# Nanobody design against the B5 domain of phenylalanine–tRNA ligase

The surface covered by this nanobody was a largely helical patch and its adjoining loops, on the B5 domain of the phenylalanine–tRNA ligase beta subunit from Mycoplasmoides gallisepticum. All structures and binding effects described here were computed, and however believable, they remain unmeasured predictions.

Target sequence: EYHQQVKVNYDKIRSLLGSMNYLPDAMIQKSLTDLGFLVEDDLVYVPSYRNDIYNWQDLVEELLKILNINLFQP

Starting nanobody: QVQLQESGGGLVEAGGSLRLSCLGSGLLSDLLLTGWFRQAPGKEREFVASITSGGRYINYADSVKGRFTISRDNAKNTVYLQMSSLKPEDTAVYYCAGIDGFARKVWGQGTQVTVSS

Predicted complex (target, then binder):
């Protein structure tokens, strides 16, 4: 069950992920789907049990975690 | 652009503790990432710890794991570095740093930490 949606821009996500310039949309989408989000193009639907996800920046935090990215030590 | 200001530095004996604070001129939660670096005289600035704006992902340098803890208090708009079991080699200027929504690094002025033997 999903209680909100977040619109994302994949180019902005890649930009904030730094050296991941070759990260295809499909890999970002798979990472989000693995985390329990429903992804339809640029709309990401948030599961009802995730009360801590409000915006695309929250999704970037999740991506940094699952991809094990340290932006201060690339 | 957010400006960062550190506080809490000082002189402390080896084995002691200090808590550093980083306060932003704007909301620290608007930064993607906030963290700490340090620079000893004659050395390059080195990463210490980082925390994401939501607190969901934390990283430490190996040299401080188990001794330092980074945390945040969004109600006070502050990120902390709790330093314990301090050693003389922890002596450095400690800088608060951030990554903004444009992937730019922002830096504070620094606070001196001196650990005496």
């Amino acid at each position: 069950e999903y209680h909100q949606q977040v619109k994302v821009n994949y180019d902005k996500i890649r930009s904030l992920l730094g050296s991941m310039n070759y990260l295809p949309d499909a890999m970002i989408q798979k990472s989000l789907t693995d985390l329990g989000f429903l992804v339809e193009d640029d709309l990401v639907y948030v599961p009802s049990y995730r009360n801590d996800i409000y915006n695309w920046q929250d999704l970037v935090e999740e991506l940094l975690k699952i991809l094990n990215i340290n932006l201060f030590q690339p | 652009q957010v400006q960062l200001q550190e506080s809490g530095g000082g002189l402390v004996e080896a084995g002691g503790s200090l808590r550093l604070s980083c306060l932003g001129s704007g909301l620290l939660s608007d930064l993607l990432l906030t963290g700490w670096f340090r620079q000893a005289p004659g050395k390059e600035r080195e990463f210490v710890a980082s925390i994401t704006s939501g607190g969901r992902y934390i990283n430490y340098a190996d040299s401080v794991k188990g001794r330092f803890t980074i945390s945040r208090d969004n109600a006070k708009n502050t990120v902390y570095l709790q330093m314990s079991s301090l050693k003389p080699e922890d002596t450095a200027v400690y800088y608060c740093a951030g990554i903004d929504g444009f992937a730019r690094k922002v830096w504070g002025q620094g606070t001196q930490v001196t650990v005496s033997s």

Residues are numbered sequentially along each chain, not by an antibody scheme. In the starting model, the binder's CDR2 met the target's acidic Asp52, Asp58, Glu61 and Glu62, while Leu32 in CDR1 lay against target Val60 and Leu64. Framework and CDR residues surrounded target Phe72. Each trial made one change to the working design, the best sequence up to that point.

Trial 1. Leu33Thr, in CDR1, probably left the binder holding the target more tightly. Leucine had touched target Phe72, whereas threonine reached Leu71 as well. Next door, binder Leu32 traded target Val60 and Leu64 for Leu16, Gln57 and Leu71. The shorter side chain may have let the loop settle differently on this hydrophobic surface. The change entered the working design.

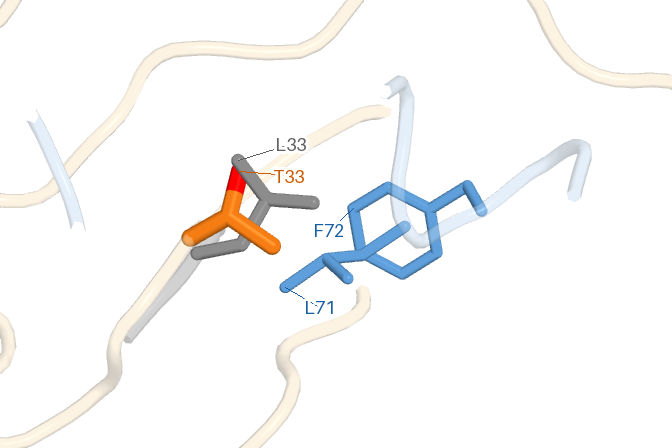
Leu33Thr beside target Leu71 and Phe72, with the old side chain gray, the new one orange and target residues blue. Throughout, dashed lines are the polar contacts of just the one model drawn; some don't hold up in repeat predictions, and the text doesn't count them.

Trial 2. Predicted engagement of the target by the Ala103Tyr variant, changed in CDR3, waned sharply. Alanine had only grazed target Leu16, and with tyrosine the binder could not be placed reliably. There may have been no room for an aromatic ring so near the target's helix. Ala103 stayed.

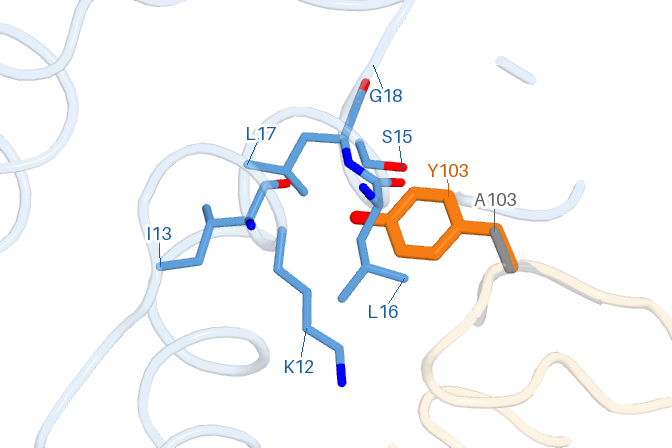
Ala103Tyr laid onto the earlier design's pose, with target Lys12, Ser15, Leu16 and their neighbors.

Trial 3. Carrying Gly35Arg in CDR1, the binder formed a predicted interaction far weaker than that of the working design. Glycine had sat just within reach of target Phe72, and the variant gave no dependable model of the complex. A long, charged side chain presumably crowded the space around that ring. The change was dropped.

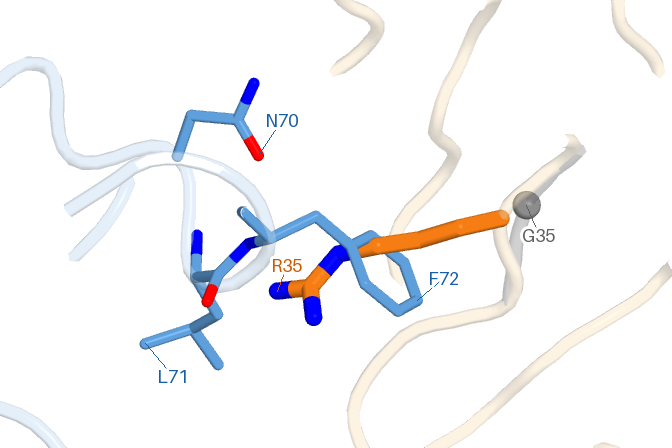
Gly35Arg laid onto the earlier design's pose, with target Asn70, Leu71 and Phe72.

Trial 4. In all likelihood, Ser50Gly in CDR2 left the binder gripping the target much less tightly. Serine had rested against target Phe72, and without it no convincing binding position emerged. Glycine may have removed support for the ring or made the binder's strand too flexible. Ser50 was retained.

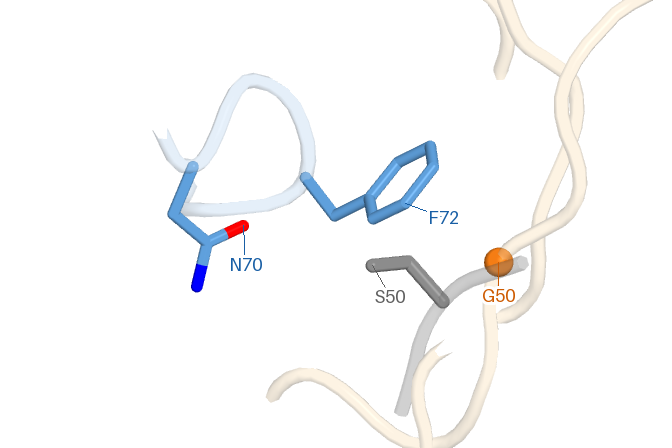
Ser50Gly with target Asn70 and Phe72.

Trial 5. Modelled engagement by the Gly35Trp variant fell steeply. Glycine's faint contact with target Phe72 again gave way to a complex that could not be modelled reliably. Since a charged and an aromatic replacement fared alike, bulk was the likely problem at this CDR1 position. Gly35 remained.

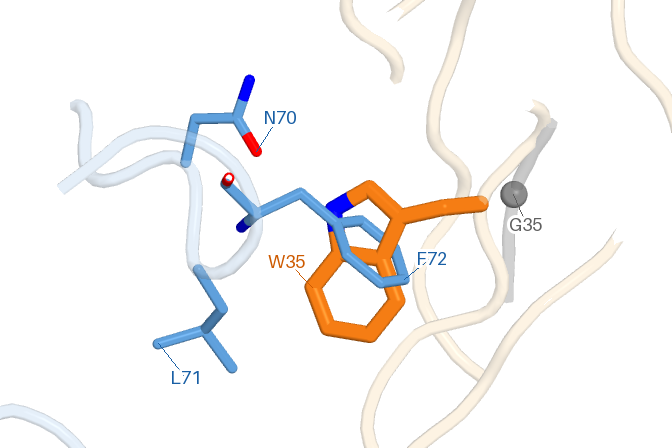
Gly35Trp laid onto the earlier design's pose, with target Asn70, Leu71 and Phe72.

Trial 6. With Gly101Arg in CDR3, the binder's predicted interaction was weaker than the working design's. Glycine had lightly brushed target Lys12, Leu16 and Trp56. Arginine kept only the marginal contact with Leu16, and binder Leu32 lost target Gln57. A positive charge was perhaps a poor match for a partly hydrophobic site beside a lysine. The change was set aside.

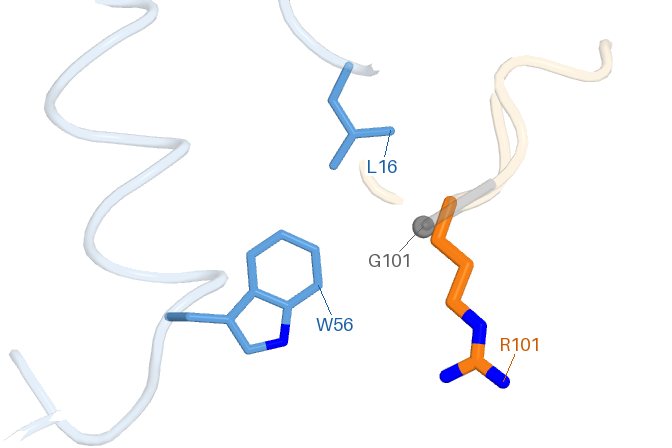
Gly101Arg with target Leu16 and Trp56.

Trial 7. Phe102Asp, in CDR3, probably tightened the binder's hold on the target. Phenylalanine had merely skimmed target Lys12 and Leu16, whereas aspartate formed a salt bridge with Lys12. Binder Arg56 also gained a hydrogen bond to the backbone of target Asp58. Replacing an underused ring with a complementary charge plausibly explained the gain, and Asp102 was carried forward.

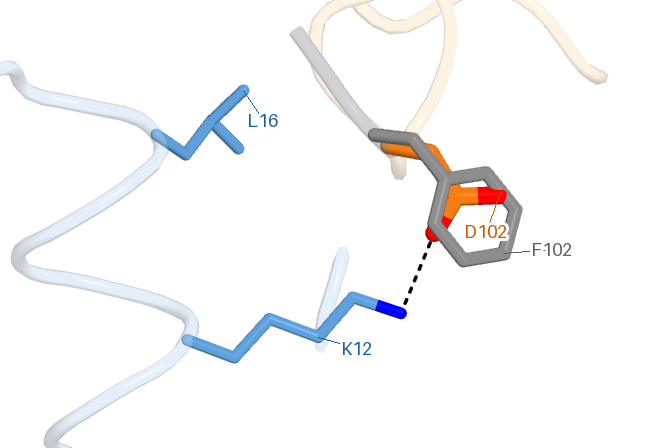
Phe102Asp with target Lys12 and Leu16.

Trial 8. Engagement by the Gly98Trp variant, changed in CDR3, was predicted to drop greatly. Tryptophan made no more contact with target Phe72 than the little that glycine had. In CDR2, binder Gly55 lost its backbone hydrogen bond to target Glu61, and Arg56 exchanged its bond to the Asp58 backbone for packing and a salt bridge with that residue. The large ring may have distorted CDR3 and shifted the binder. Gly98 was kept.

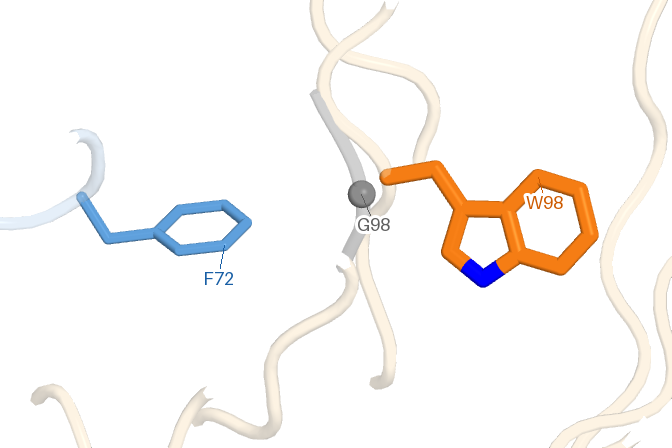
Gly98Trp with target Phe72.

Trial 9. Carrying Thr34Leu in CDR1, the binder made a far weaker computed interaction than the working design did. Both residues lay at the fringe of target Phe72, and the only contact lost was binder Arg56's hydrogen bond to the target's Asp58 backbone. The contacts did not account for so large a decline. The change was discarded.

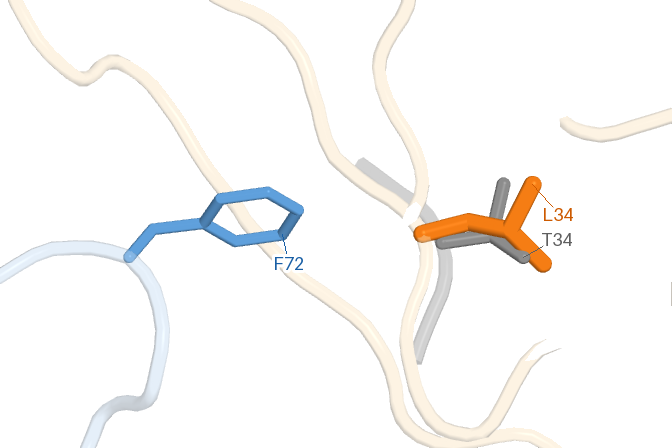
Thr34Leu with target Phe72.

Trial 10. Gly101Leu, in CDR3, probably left the binder more tightly bound. Where glycine had made only glancing contacts, leucine nestled against target Trp56 and Gln57, and its backbone hydrogen-bonded to Lys12. Binder Ser29 gained a backbone bond to Gln57, Leu32 shifted from Gln57 to Leu64, and Thr33 lost Leu71. Binder Arg56 now leaned on target Asp58 instead of bonding to its backbone. Given the arginine result, this site seemed to prefer an uncharged, hydrophobic side chain. Leu101 joined the working design.

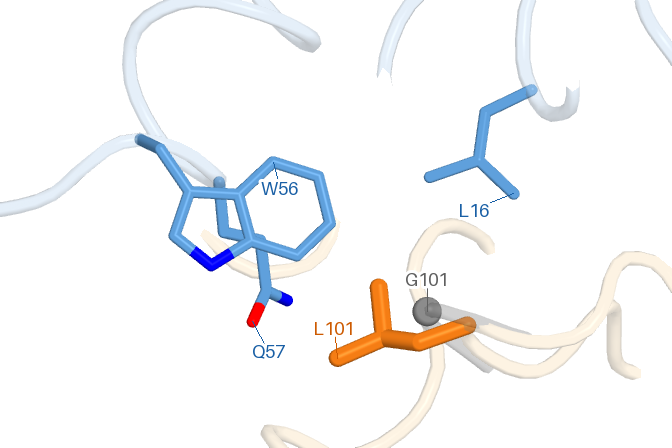
Gly101Leu with target Leu16, Trp56 and Gln57.

Trial 11. For the Ile99Arg variant, changed in CDR3, predicted engagement diminished sharply. Isoleucine had lain against target Leu71 and Phe72. Arginine kept Phe72 but replaced the Leu71 packing with a hydrogen bond to its backbone. Binder Tyr57 lost target Ile69, while Arg56 gained packing with Glu62. The new bond probably could not repay the cost of putting a charge among hydrophobic residues. Ile99 stayed.

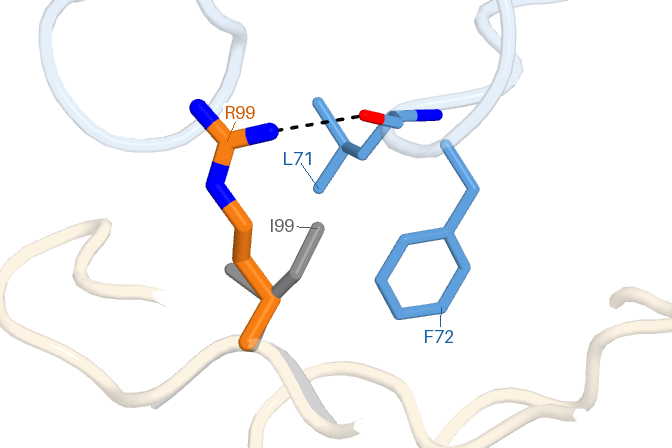
Ile99Arg with target Leu71 and Phe72.

Trial 12. With Thr33Tyr in CDR1, the modelled interaction was much weaker than the working design's. Threonine had by then touched only target Phe72. Tyrosine added Leu64, Leu71 and a hydrogen bond to the Ile69 backbone, and binder Arg56 gained packing with Glu61 and Glu62. However, binder Leu101 and Asp102 both lost their links to target Lys12. The ring may have levered CDR3 away, consistent with small threonine also outperforming leucine here. Thr33 was retained.

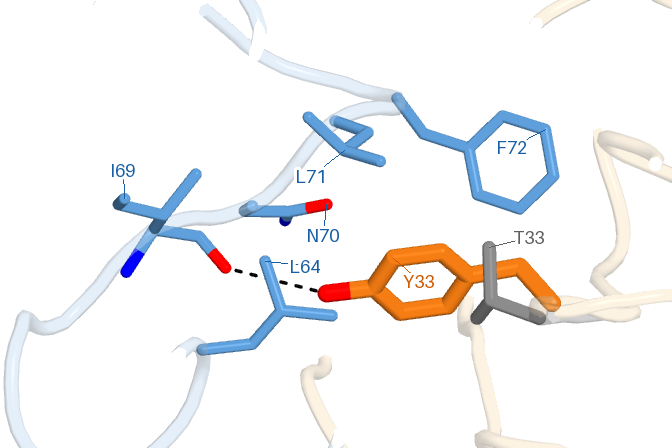
Thr33Tyr with target Leu64, Ile69, Asn70, Leu71 and Phe72.

Trial 13. Ser53Arg, in CDR2, probably made the binder hold the target more firmly. Serine had hydrogen-bonded to target Gln57 and Glu61, whereas arginine lay along Gln57 and formed a salt bridge with Asp58. Binder Arg56 gave up its own bridge and packing with Asp58, bonding instead to that residue's backbone and, through its own backbone, to Glu61. Binder Thr33 regained target Leu71, and Ser29 lost Gln57. Another positive charge likely suited this acidic stretch, and Arg53 was adopted.

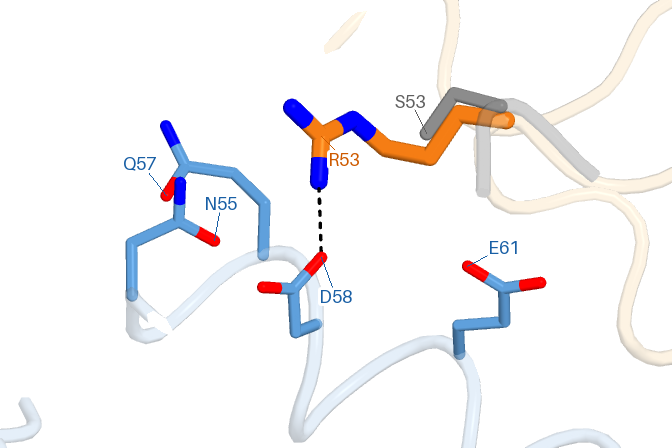
Ser53Arg with target Asn55, Gln57, Asp58 and Glu61.

Trial 14. Computed engagement by the Arg56His variant, changed in CDR2, waned. Arginine had formed salt bridges with target Asp52, Glu61 and Glu62 and hydrogen bonds to the Asp52 and Asp58 backbones, despite the like charge of target Arg50 nearby. Histidine touched Asp52 and Glu61 but kept only the bonds from its own backbone to Glu61 and Lys65. Shorter and mostly neutral, it apparently could not replace the charge network, although binder Tyr57 gained contact with target Ile69. Arg56 remained.

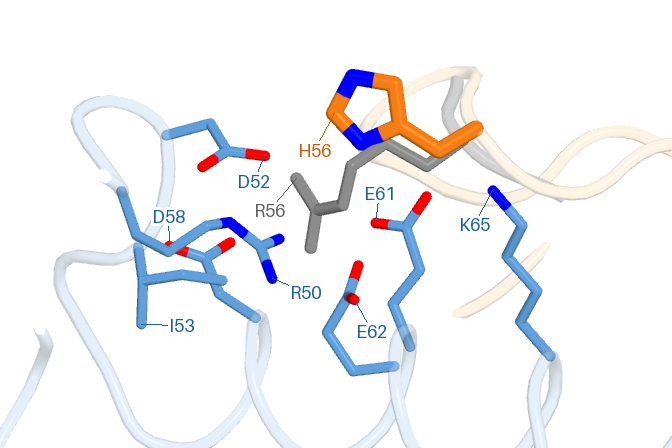
Arg56His with target Arg50, Asp52, Asp58, Glu61, Glu62 and their neighbors.

Trial 15. Carrying Tyr57Leu in CDR2, the binder formed a weaker predicted interaction than the working design. Tyrosine had spanned target Leu64, Lys65 and Asn68, and leucine fell short of Asn68. Binder Arg56 swapped its bond to the target's Asp58 backbone for packing and a salt bridge there. The ring's longer reach probably mattered, and Tyr57 was kept.

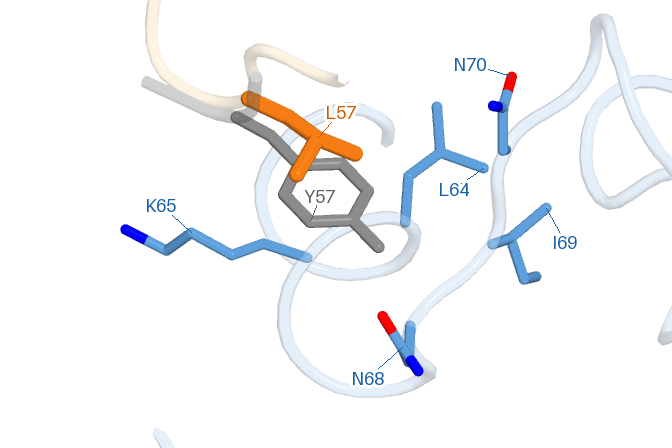
Tyr57Leu with target Leu64, Lys65, Asn68, Ile69 and Asn70.

Trial 16. Thr34Val, in CDR1, probably loosened the binder's hold. Valine, like threonine, scarcely reached target Phe72, and binder Arg56 gained a salt bridge with target Asp58, so the contacts did not explain the decline. Valine keeps threonine's shape and cost less than leucine had, suggesting that both shape and hydroxyl helped support the binder's loop. The change was not kept.

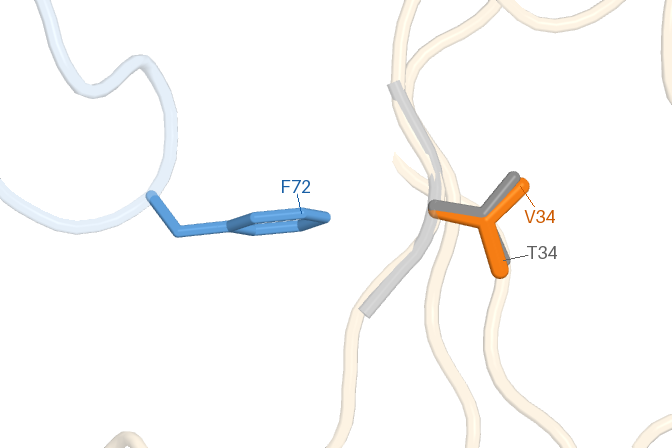
Thr34Val with target Phe72.

The best design overall came from trial 13 and combined Leu33Thr, Ser53Arg, Gly101Leu and Phe102Asp. It was predicted to bind far better than the starting nanobody, with a confidently modelled interface.

Final nanobody: QVQLQESGGGLVEAGGSLRLSCLGSGLLSDLLTTGWFRQAPGKEREFVASITRGGRYINYADSVKGRFTISRDNAKNTVYLQMSSLKPEDTAVYYCAGIDLDARKVWGQGTQVTVSS

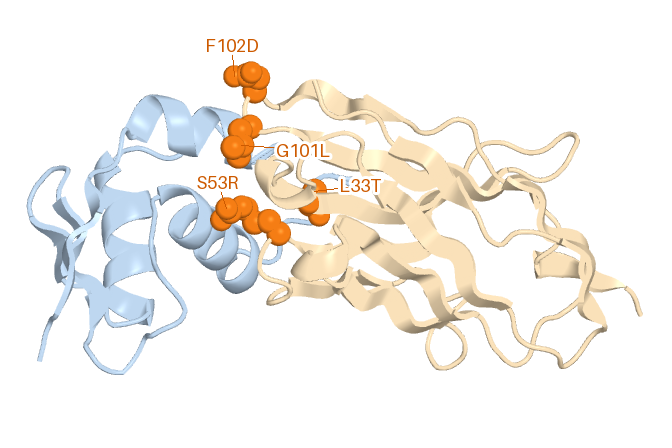
The whole final complex, with the target pale blue, the binder pale orange and side chains that differ from the start as orange spheres.

The predictions favored a close, largely nonpolar fit around target Leu71 and Phe72. Binder Thr33, Ser50 and Ile99 lined this site, along with the untested Phe37, Phe47, Ala97 and Lys105, while Leu32 covered the hydrophobic surface nearby. On the target's acidic stretch, they favored long, positive side chains at binder positions 53 and 56, with Thr52 and the CDR2 backbone bonding to Glu61 and an aromatic Tyr57 alongside. In CDR3, they favored hydrophobic leucine at 101, near target Trp56 and Gln57, and an acidic residue at 102 facing Lys12.

The predictions argued against bulky side chains at binder positions 33, 35, 98 and 103, arginine at 99 or 101, removing the side chain at 50, and replacing Thr34 with a purely hydrophobic residue. A light contact did not necessarily mean spare room, and added contacts did not help when others were lost across the interface.